User: The target is an ArsR family transcriptional regulator from Planctomycetia.

Target sequence: MVNRLRNTSHFGSSDKNSSRPSGGVVKDLAQLFKLLADETRLRILDMLGARKELCVRDLWERLGQSQPAVSHHLGLLRTAGLVDTRHEGKHIYYRIDRERFEQLMAMIQQTRVGSQVLAPGESEEVES

Starting minibinder sequence: PVTKKDLVYTFARIFAGDPPAAERFIRLAVPSSASEEEKKRAEEIAERGEPLTEEDIEFLASLA

Here is the predicted structure of the unmutated complex.
Amino acid sequence: MVNRLRNTSHFGSSDKNSSRPSGGVVKDLAQLFKLLADETRLRILDMLGARKELCVRDLWERLGQSQPAVSHHLGLLRTAGLVDTRHEGKHIYYRIDRERFEQLMAMIQQTRVGSQVLAPGESEEVES
Amino acid sequence: PVTKKDLVYTFARIFAGDPPAAERFIRLAVPSSASEEEKKRAEEIAERGEPLTEEDIEFLASLA
């Protein structure tokens, strides 16, 4: 049953040059995953995903953390474009920027790094 | 520490209310190592065209 081992690729070696994502996309993706690799920020995103929006007070009360600590996390998420704010009176409401997460999903599809984070089985090699 | 299951859970939650986006996410997140039964269930969820339920979210995270 060694006949299958003959199916090595004879493709042009330049396939990788035309298909590879730019180094800028990989760097941006890595930066976004560093933001997501924080338990507090993921809990914030989970709560916002489960509701249309939450005011900042609801967030720090539910997290059981100080207002300055939660505000810092929200600032990082907002700077990365992952959440938006809405002001209503003296309350600030946060919500998911779903379009930004769509962009993140597209970046994941462009790179092997993103695929390994979400679906490691997709990175299994067939060289065996 | 944040696990892959945590990430899949959070992304599924974020897209749960947007069925077209949820479908795209499901196709990205289901590993090739998933069982045929698991792949079939994920496909049924993706093709339903409805918001993801809590049960759907937990199922998708369990595949990670």

Advisor: All structures and outcomes discussed here are model predictions, plausible but untested by experiment.

User: Binder S32, in a loop, hydrogen-bonds to the target's G121 backbone and, through its own backbone, to E122. What does S32→E do?

Advisor: Computed binding goes down sharply. The glutamate finds no steady partner, and binder K4 loses target P120. Serine's small hydroxyl probably secures this stretch of the target in a way that a long, negative side chain cannot.

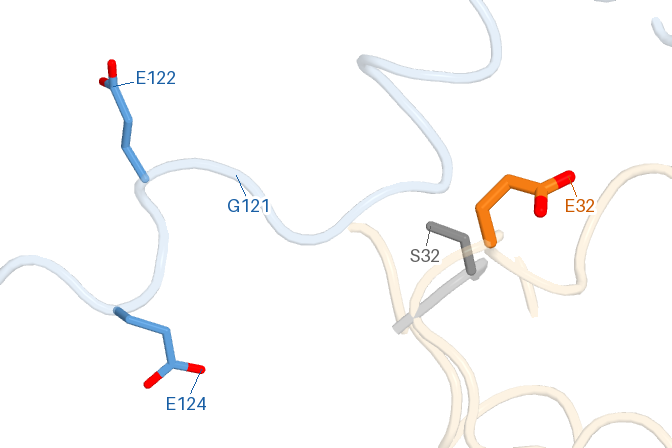
S32→E near target G121, E122 and E124, with the old side chain gray, the new one orange and target residues blue. Only one of the repeated predictions is pictured each time, with dashes for its possible hydrogen bonds; the text follows the consensus of the predictions, so the two can differ.

User: In binder helix 1, K4 touches target L118 and P120, and L7 touches L42, while A29 in helix 2 has no steady contact. What about K4→G/L7→M/A29→P?

Advisor: This is computed to be very unfavorable, with no reliable placement on the target. Glycine and proline can both destabilize helices, though the three effects cannot be separated.

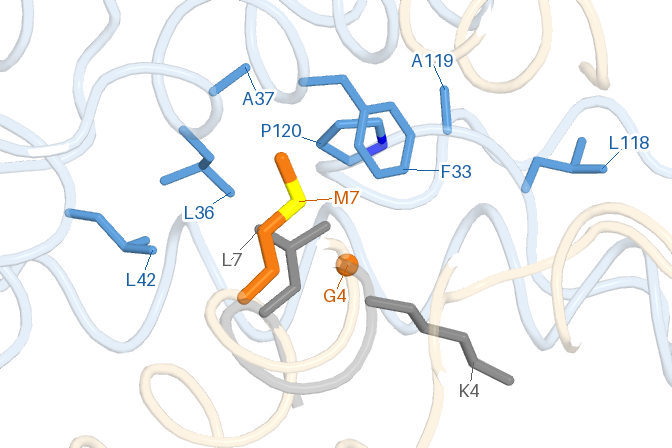
L7→M and K4→G near target L42, L118 and P120.

User: Binder L28, in helix 2, lies against target M105, I108, Q109 and L118. Binder P1 grazes target E39, and A42 in helix 3 has no steady partner. How does P1→Q/L28→N/A42→I fare?

Advisor: Computed binding goes down. The asparagine hydrogen-bonds to Q109 but gives up leucine's three nonpolar partners, a plausible cost. The other two positions gain no contacts.

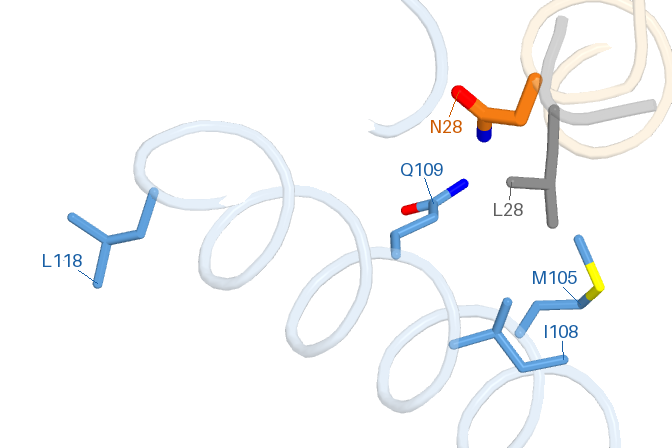
L28→N beside target M105, I108, Q109 and L118.

User: Binder R24, in helix 2, forms a salt bridge with target E102 and touches M105. What happens with R24→L?

Advisor: The substitution is computed to be strongly unfavorable, leaving the binding position uncertain. Leucine cannot pair with E102, which suggests that the positive charge matters here.

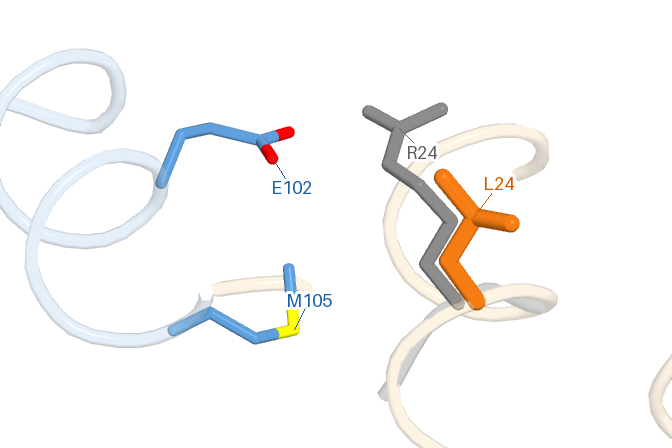
R24→L, laid onto the parent's pose, with target E102 and M105.

User: Binder T10, in helix 1, touches target L42, while K5 and loop residue G17 lack steady contacts. What about K5→R/T10→V/G17→D?

Advisor: Computed binding goes up, and this variant becomes the parent sequence. V10 touches both L42 and L45 of the target, D17 brushes R98, and R5 has no steady partner. Trading threonine's hydroxyl for a methyl probably suits the two leucines, although no substitution can be credited alone.

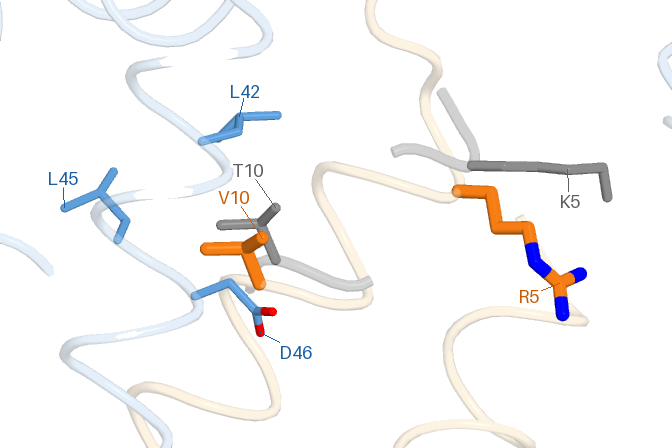
T10→V and K5→R with target L42, L45 and D46.

User: Binder L28 now rests on target M105, I108 and Q109. What does L28→H do?

Advisor: It is computed to be unfavorable. Histidine hydrogen-bonds to Q109 but loses M105 and I108, and binder R24 also loses M105. The polar bond apparently does not repay the lost hydrophobic packing.

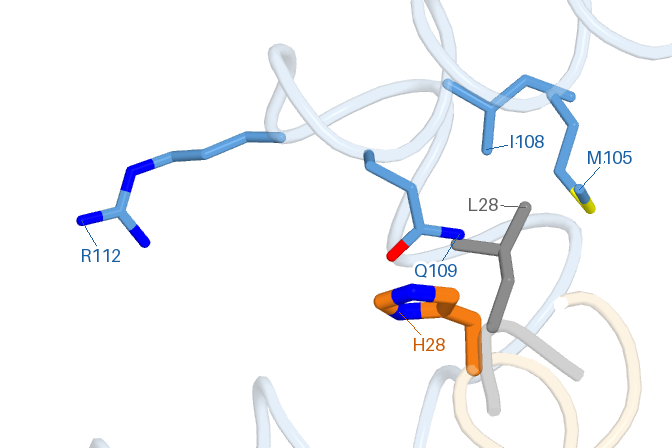
L28→H near target M105, I108 and Q109.

User: Binder V2, in the opening loop, touches target A37, D38 and L42. V10 touches L42 and L45, and K4 now has no steady partner. How about V2→Y/K4→A/V10→I?

Advisor: Computed binding drops steeply, and no dependable complex emerges. Enlarging both valines may crowd target L42, but the cause is not isolated.

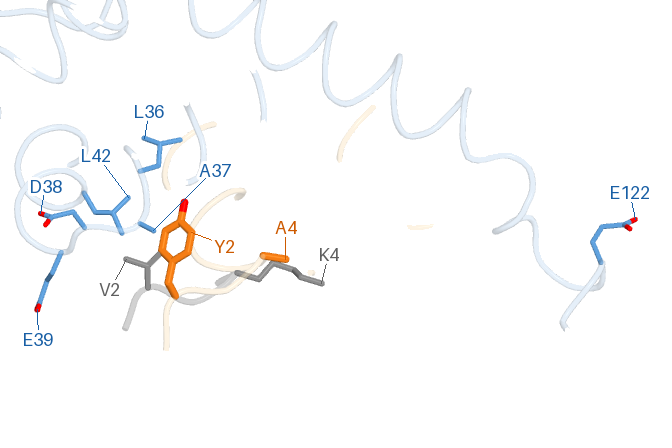
V2→Y and K4→A near target A37, D38 and L42.

User: Binder I14, in helix 1, contacts target I96 and F101, with a backbone hydrogen bond to R98. V10 meets the two leucines, and A21 in helix 2 grazes target E102 and M105. What about V10→Y/I14→Y/A21→Y?

Advisor: The combination is computed to be highly unfavorable, without a trustworthy pose. Three large rings may simply need more room than this surface offers.

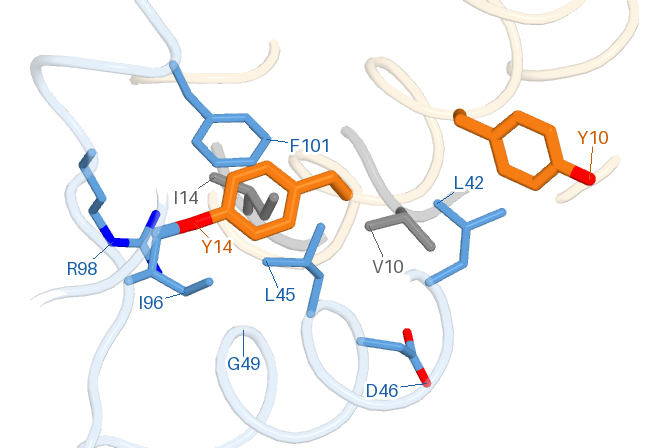
I14→Y and V10→Y with target L42, L45, I96 and F101.

User: And V10→A/I14→R/D17→Y, changing the same two helix 1 contacts and the binder residue that brushes target R98?

Advisor: Computed binding goes far down, and the binder has no clear placement. Alanine would offer the leucines less surface, while arginine would bring charge to a nonpolar patch beside positive R98. Either could contribute.

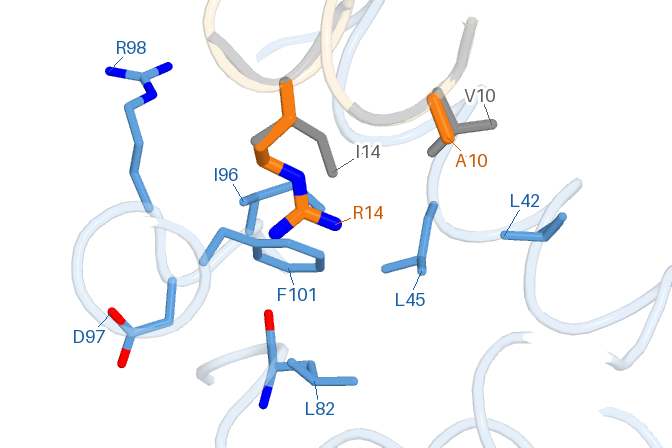
I14→R and V10→A, laid onto the parent's pose, with target L42, L45, I96, R98 and F101.

User: In binder helix 2, A21 grazes target E102 and M105, L28 covers M105, I108 and Q109, and A29 has no steady contact. What does A21→R/L28→D/A29→K give?

Advisor: Computed binding goes down. R21 gains a salt bridge with target E102, and K29 skims L118, but D28 keeps only Q109, with a hydrogen bond. Binder R24 also loses M105. As with asparagine and histidine, the lost nonpolar contact at 28 is the likely cost.

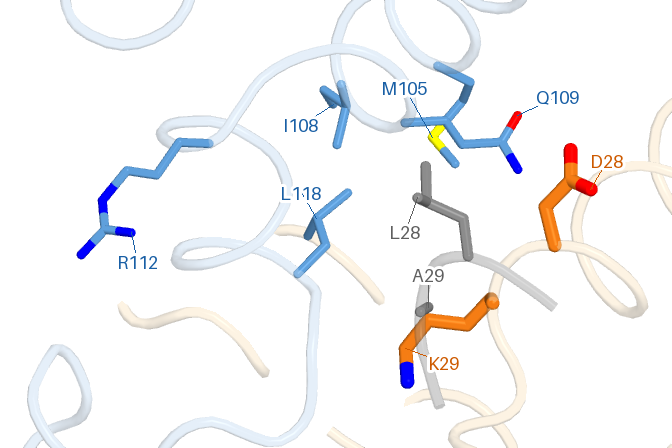
L28→D and A29→K near target M105, I108, Q109 and L118.

User: What about K4→M/I14→P/L28→F? Binder K4 has no steady partner, I14 sits on target I96 and F101, and L28 on M105, I108 and Q109.

Advisor: This variant is computed to be very unfavorable and cannot be placed with confidence. Proline may distort helix 1 at the interface, so the result says little about phenylalanine at 28.

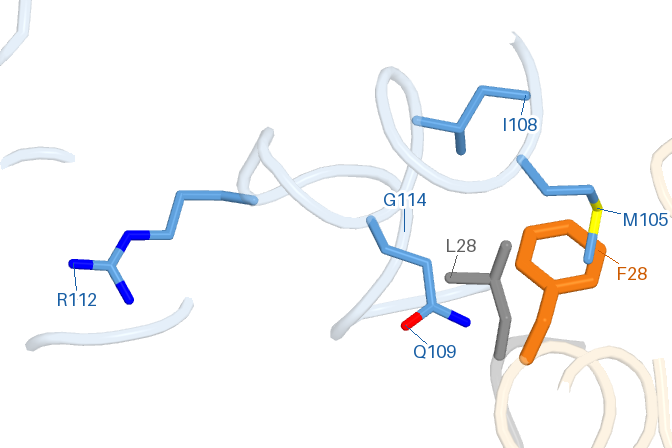
L28→F near target M105, I108 and Q109.

User: What does I14→M do alone, at the binder's contact with target I96, F101 and R98?

Advisor: Computed binding falls sharply, and the pose becomes uncertain. Methionine is also hydrophobic, so this site probably depends on isoleucine's particular branched shape.

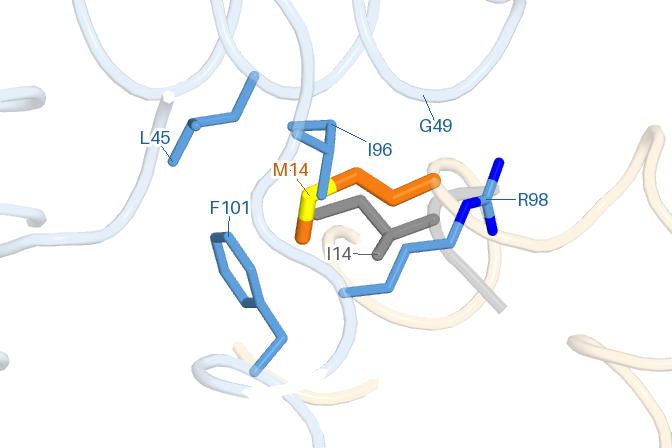
I14→M with target I96, R98 and F101.

User: Binder F25, in helix 2, touches target M105. How does F25→I fare?

Advisor: It is computed to be strongly unfavorable. Isoleucine still touches M105, but the binder shifts. Its F11 gains target M105 and I108, while V2 loses D38 and L42, and L7 also loses L42. The aromatic ring may help hold the binder in an orientation that reaches both patches.

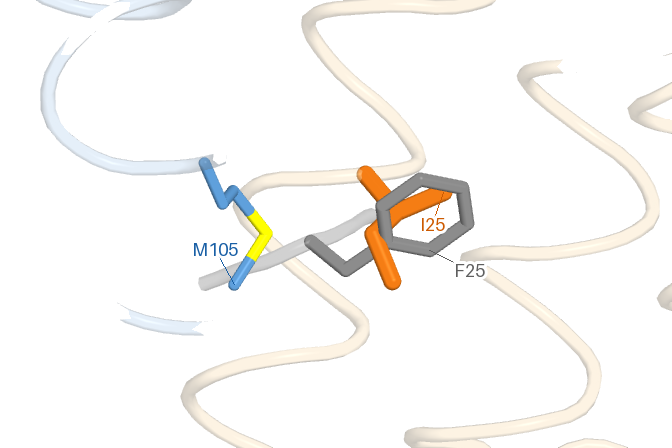
F25→I beside target M105.

User: What about V2→I, where the binder's valine meets target A37, D38 and L42?

Advisor: Computed binding goes down a long way. Isoleucine keeps those partners and adds E39, binder L7 gains target L36, and binder D17 forms a salt bridge with R98. These added contacts do not explain the decline.

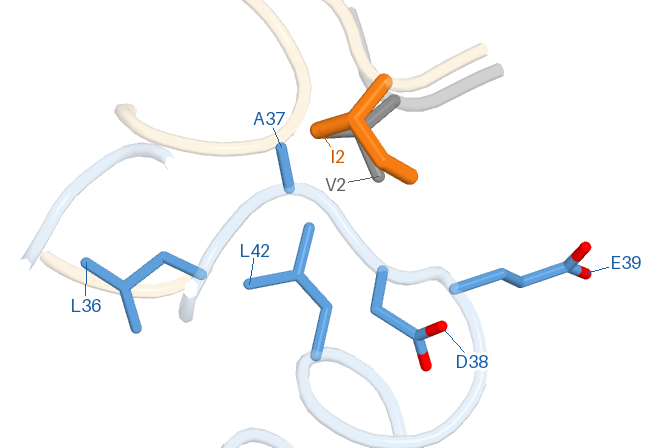
V2→I with target A37, D38, E39 and L42.

User: Binder I57, in helix 4, has no steady target contact. What does I57→L do?

Advisor: This is computed to be favorable, and it joins the parent sequence. Leucine has no steady target contact either, so the interface offers no direct explanation. Its greater preference for helices might support the binder's fold.

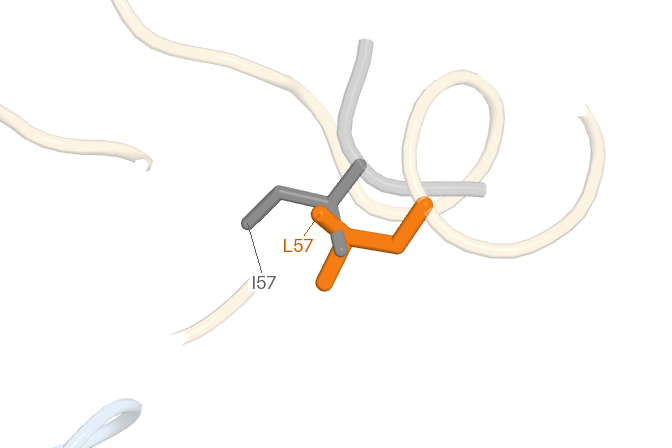
I57→L, with no target residue close enough to be drawn.

User: Binder I14 touches target I96 and F101, F25 touches M105, and V8 in helix 1 has no steady partner. What about V8→Y/I14→V/F25→N?

Advisor: Computed binding goes down heavily, with no reliable pose. Positions 14 and 25 each proved sensitive alone, and shrinking both plausibly weakens the packing.

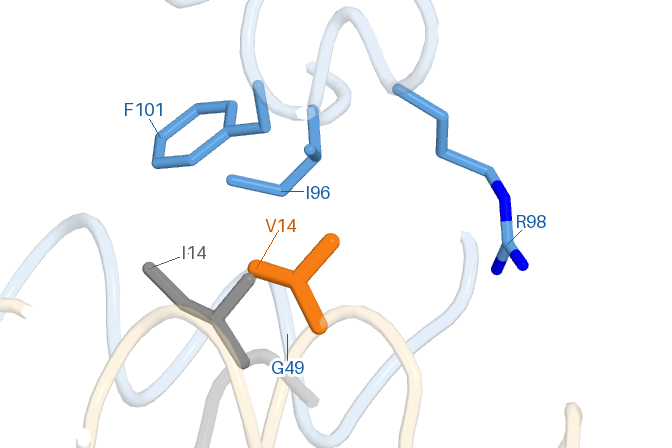
I14→V near target I96, R98 and F101.

User: Binder L7 now touches target F33, L36 and L42, and V2 and V10 also meet L42. How does V2→N/L7→Y/V10→Y fare?

Advisor: The set is computed to be highly unfavorable, and the binder's position is unresolved. Three aliphatic neighbors of L42 become polar or bulky at once, which probably disrupts that cluster.

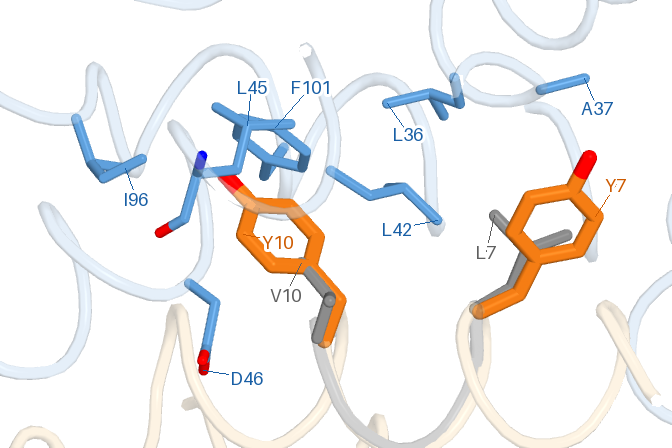
L7→Y and V10→Y, laid onto the parent's pose, with target L36, L42 and L45.

User: Binder P1 and K4 lack steady contacts, while V2 lies against target A37, D38 and L42. What about P1→K/V2→R/K4→F?

Advisor: Computed binding drops markedly. R2 only grazes target E39, K1 and F4 find no steady partners, and binder F11 loses target L36. Giving up valine's close fit may cost more than a positive charge near acidic residues can recover.

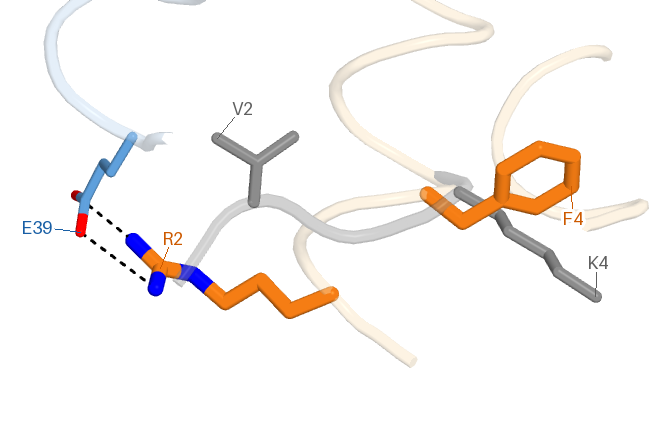
V2→R and K4→F near target E39, with the old binder laid onto the new pose.

User: Binder F15, in helix 1, contacts target R98, F101, E102 and M105. F25 touches M105, and K4 has no steady partner. What does K4→E/F15→A/F25→V do?

Advisor: It is computed to be very unfavorable. A15 merely brushes R98, V25 keeps M105, E4 has no steady contact, and binder F11 gains target I108. Removing two rings likely leaves the surface around F101 and M105 poorly filled.

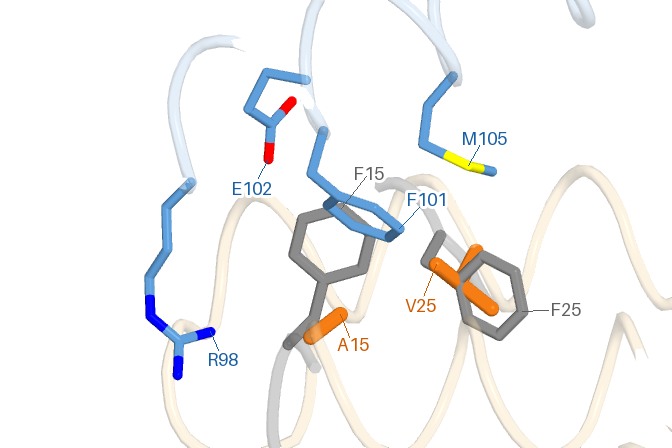
F15→A and F25→V with target R98, F101, E102 and M105.

User: Which design comes out best, and what does this target want from a binder?

Advisor: The best carries K5→R/T10→V/G17→D and I57→L. Its computed binding is far above that of the starting design, and its interface is predicted with confidence.

Final sequence: PVTKRDLVYVFARIFADDPPAAERFIRLAVPSSASEEEKKRAEEIAERGEPLTEEDLEFLASLA

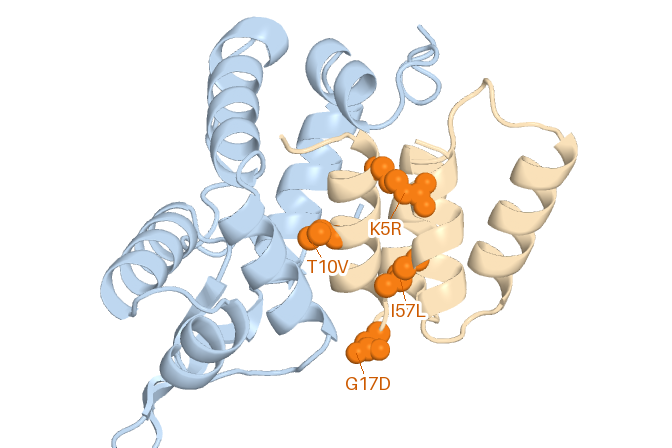
The final complex, with the target pale blue, the binder pale orange and side chains that differ from the start as orange spheres.

The predictions favor a closely fitted hydrophobic face. Binder V2, L7 and V10 surround target L42 with compact aliphatic side chains, and I14 fits against I96 and F101. The binder's F11 ring covers target L36, F101 and L104, while F15, F25 and L28 gather around M105.

Arginines supply the salt bridges, binder R24 with target E102 and binder R13 with target D46, although R13, like F11, is never varied. Away from those patches, the predictions favor keeping serine at binder position 32 and using leucine at 57.

They argue against polar residues at 28, losing the charge at 24 or the ring at 25, and, less certainly, crowding helix 1 with tyrosines. Even conservative substitutions at 2 and 14 lower computed binding sharply, so shape appears to matter as much as hydrophobicity.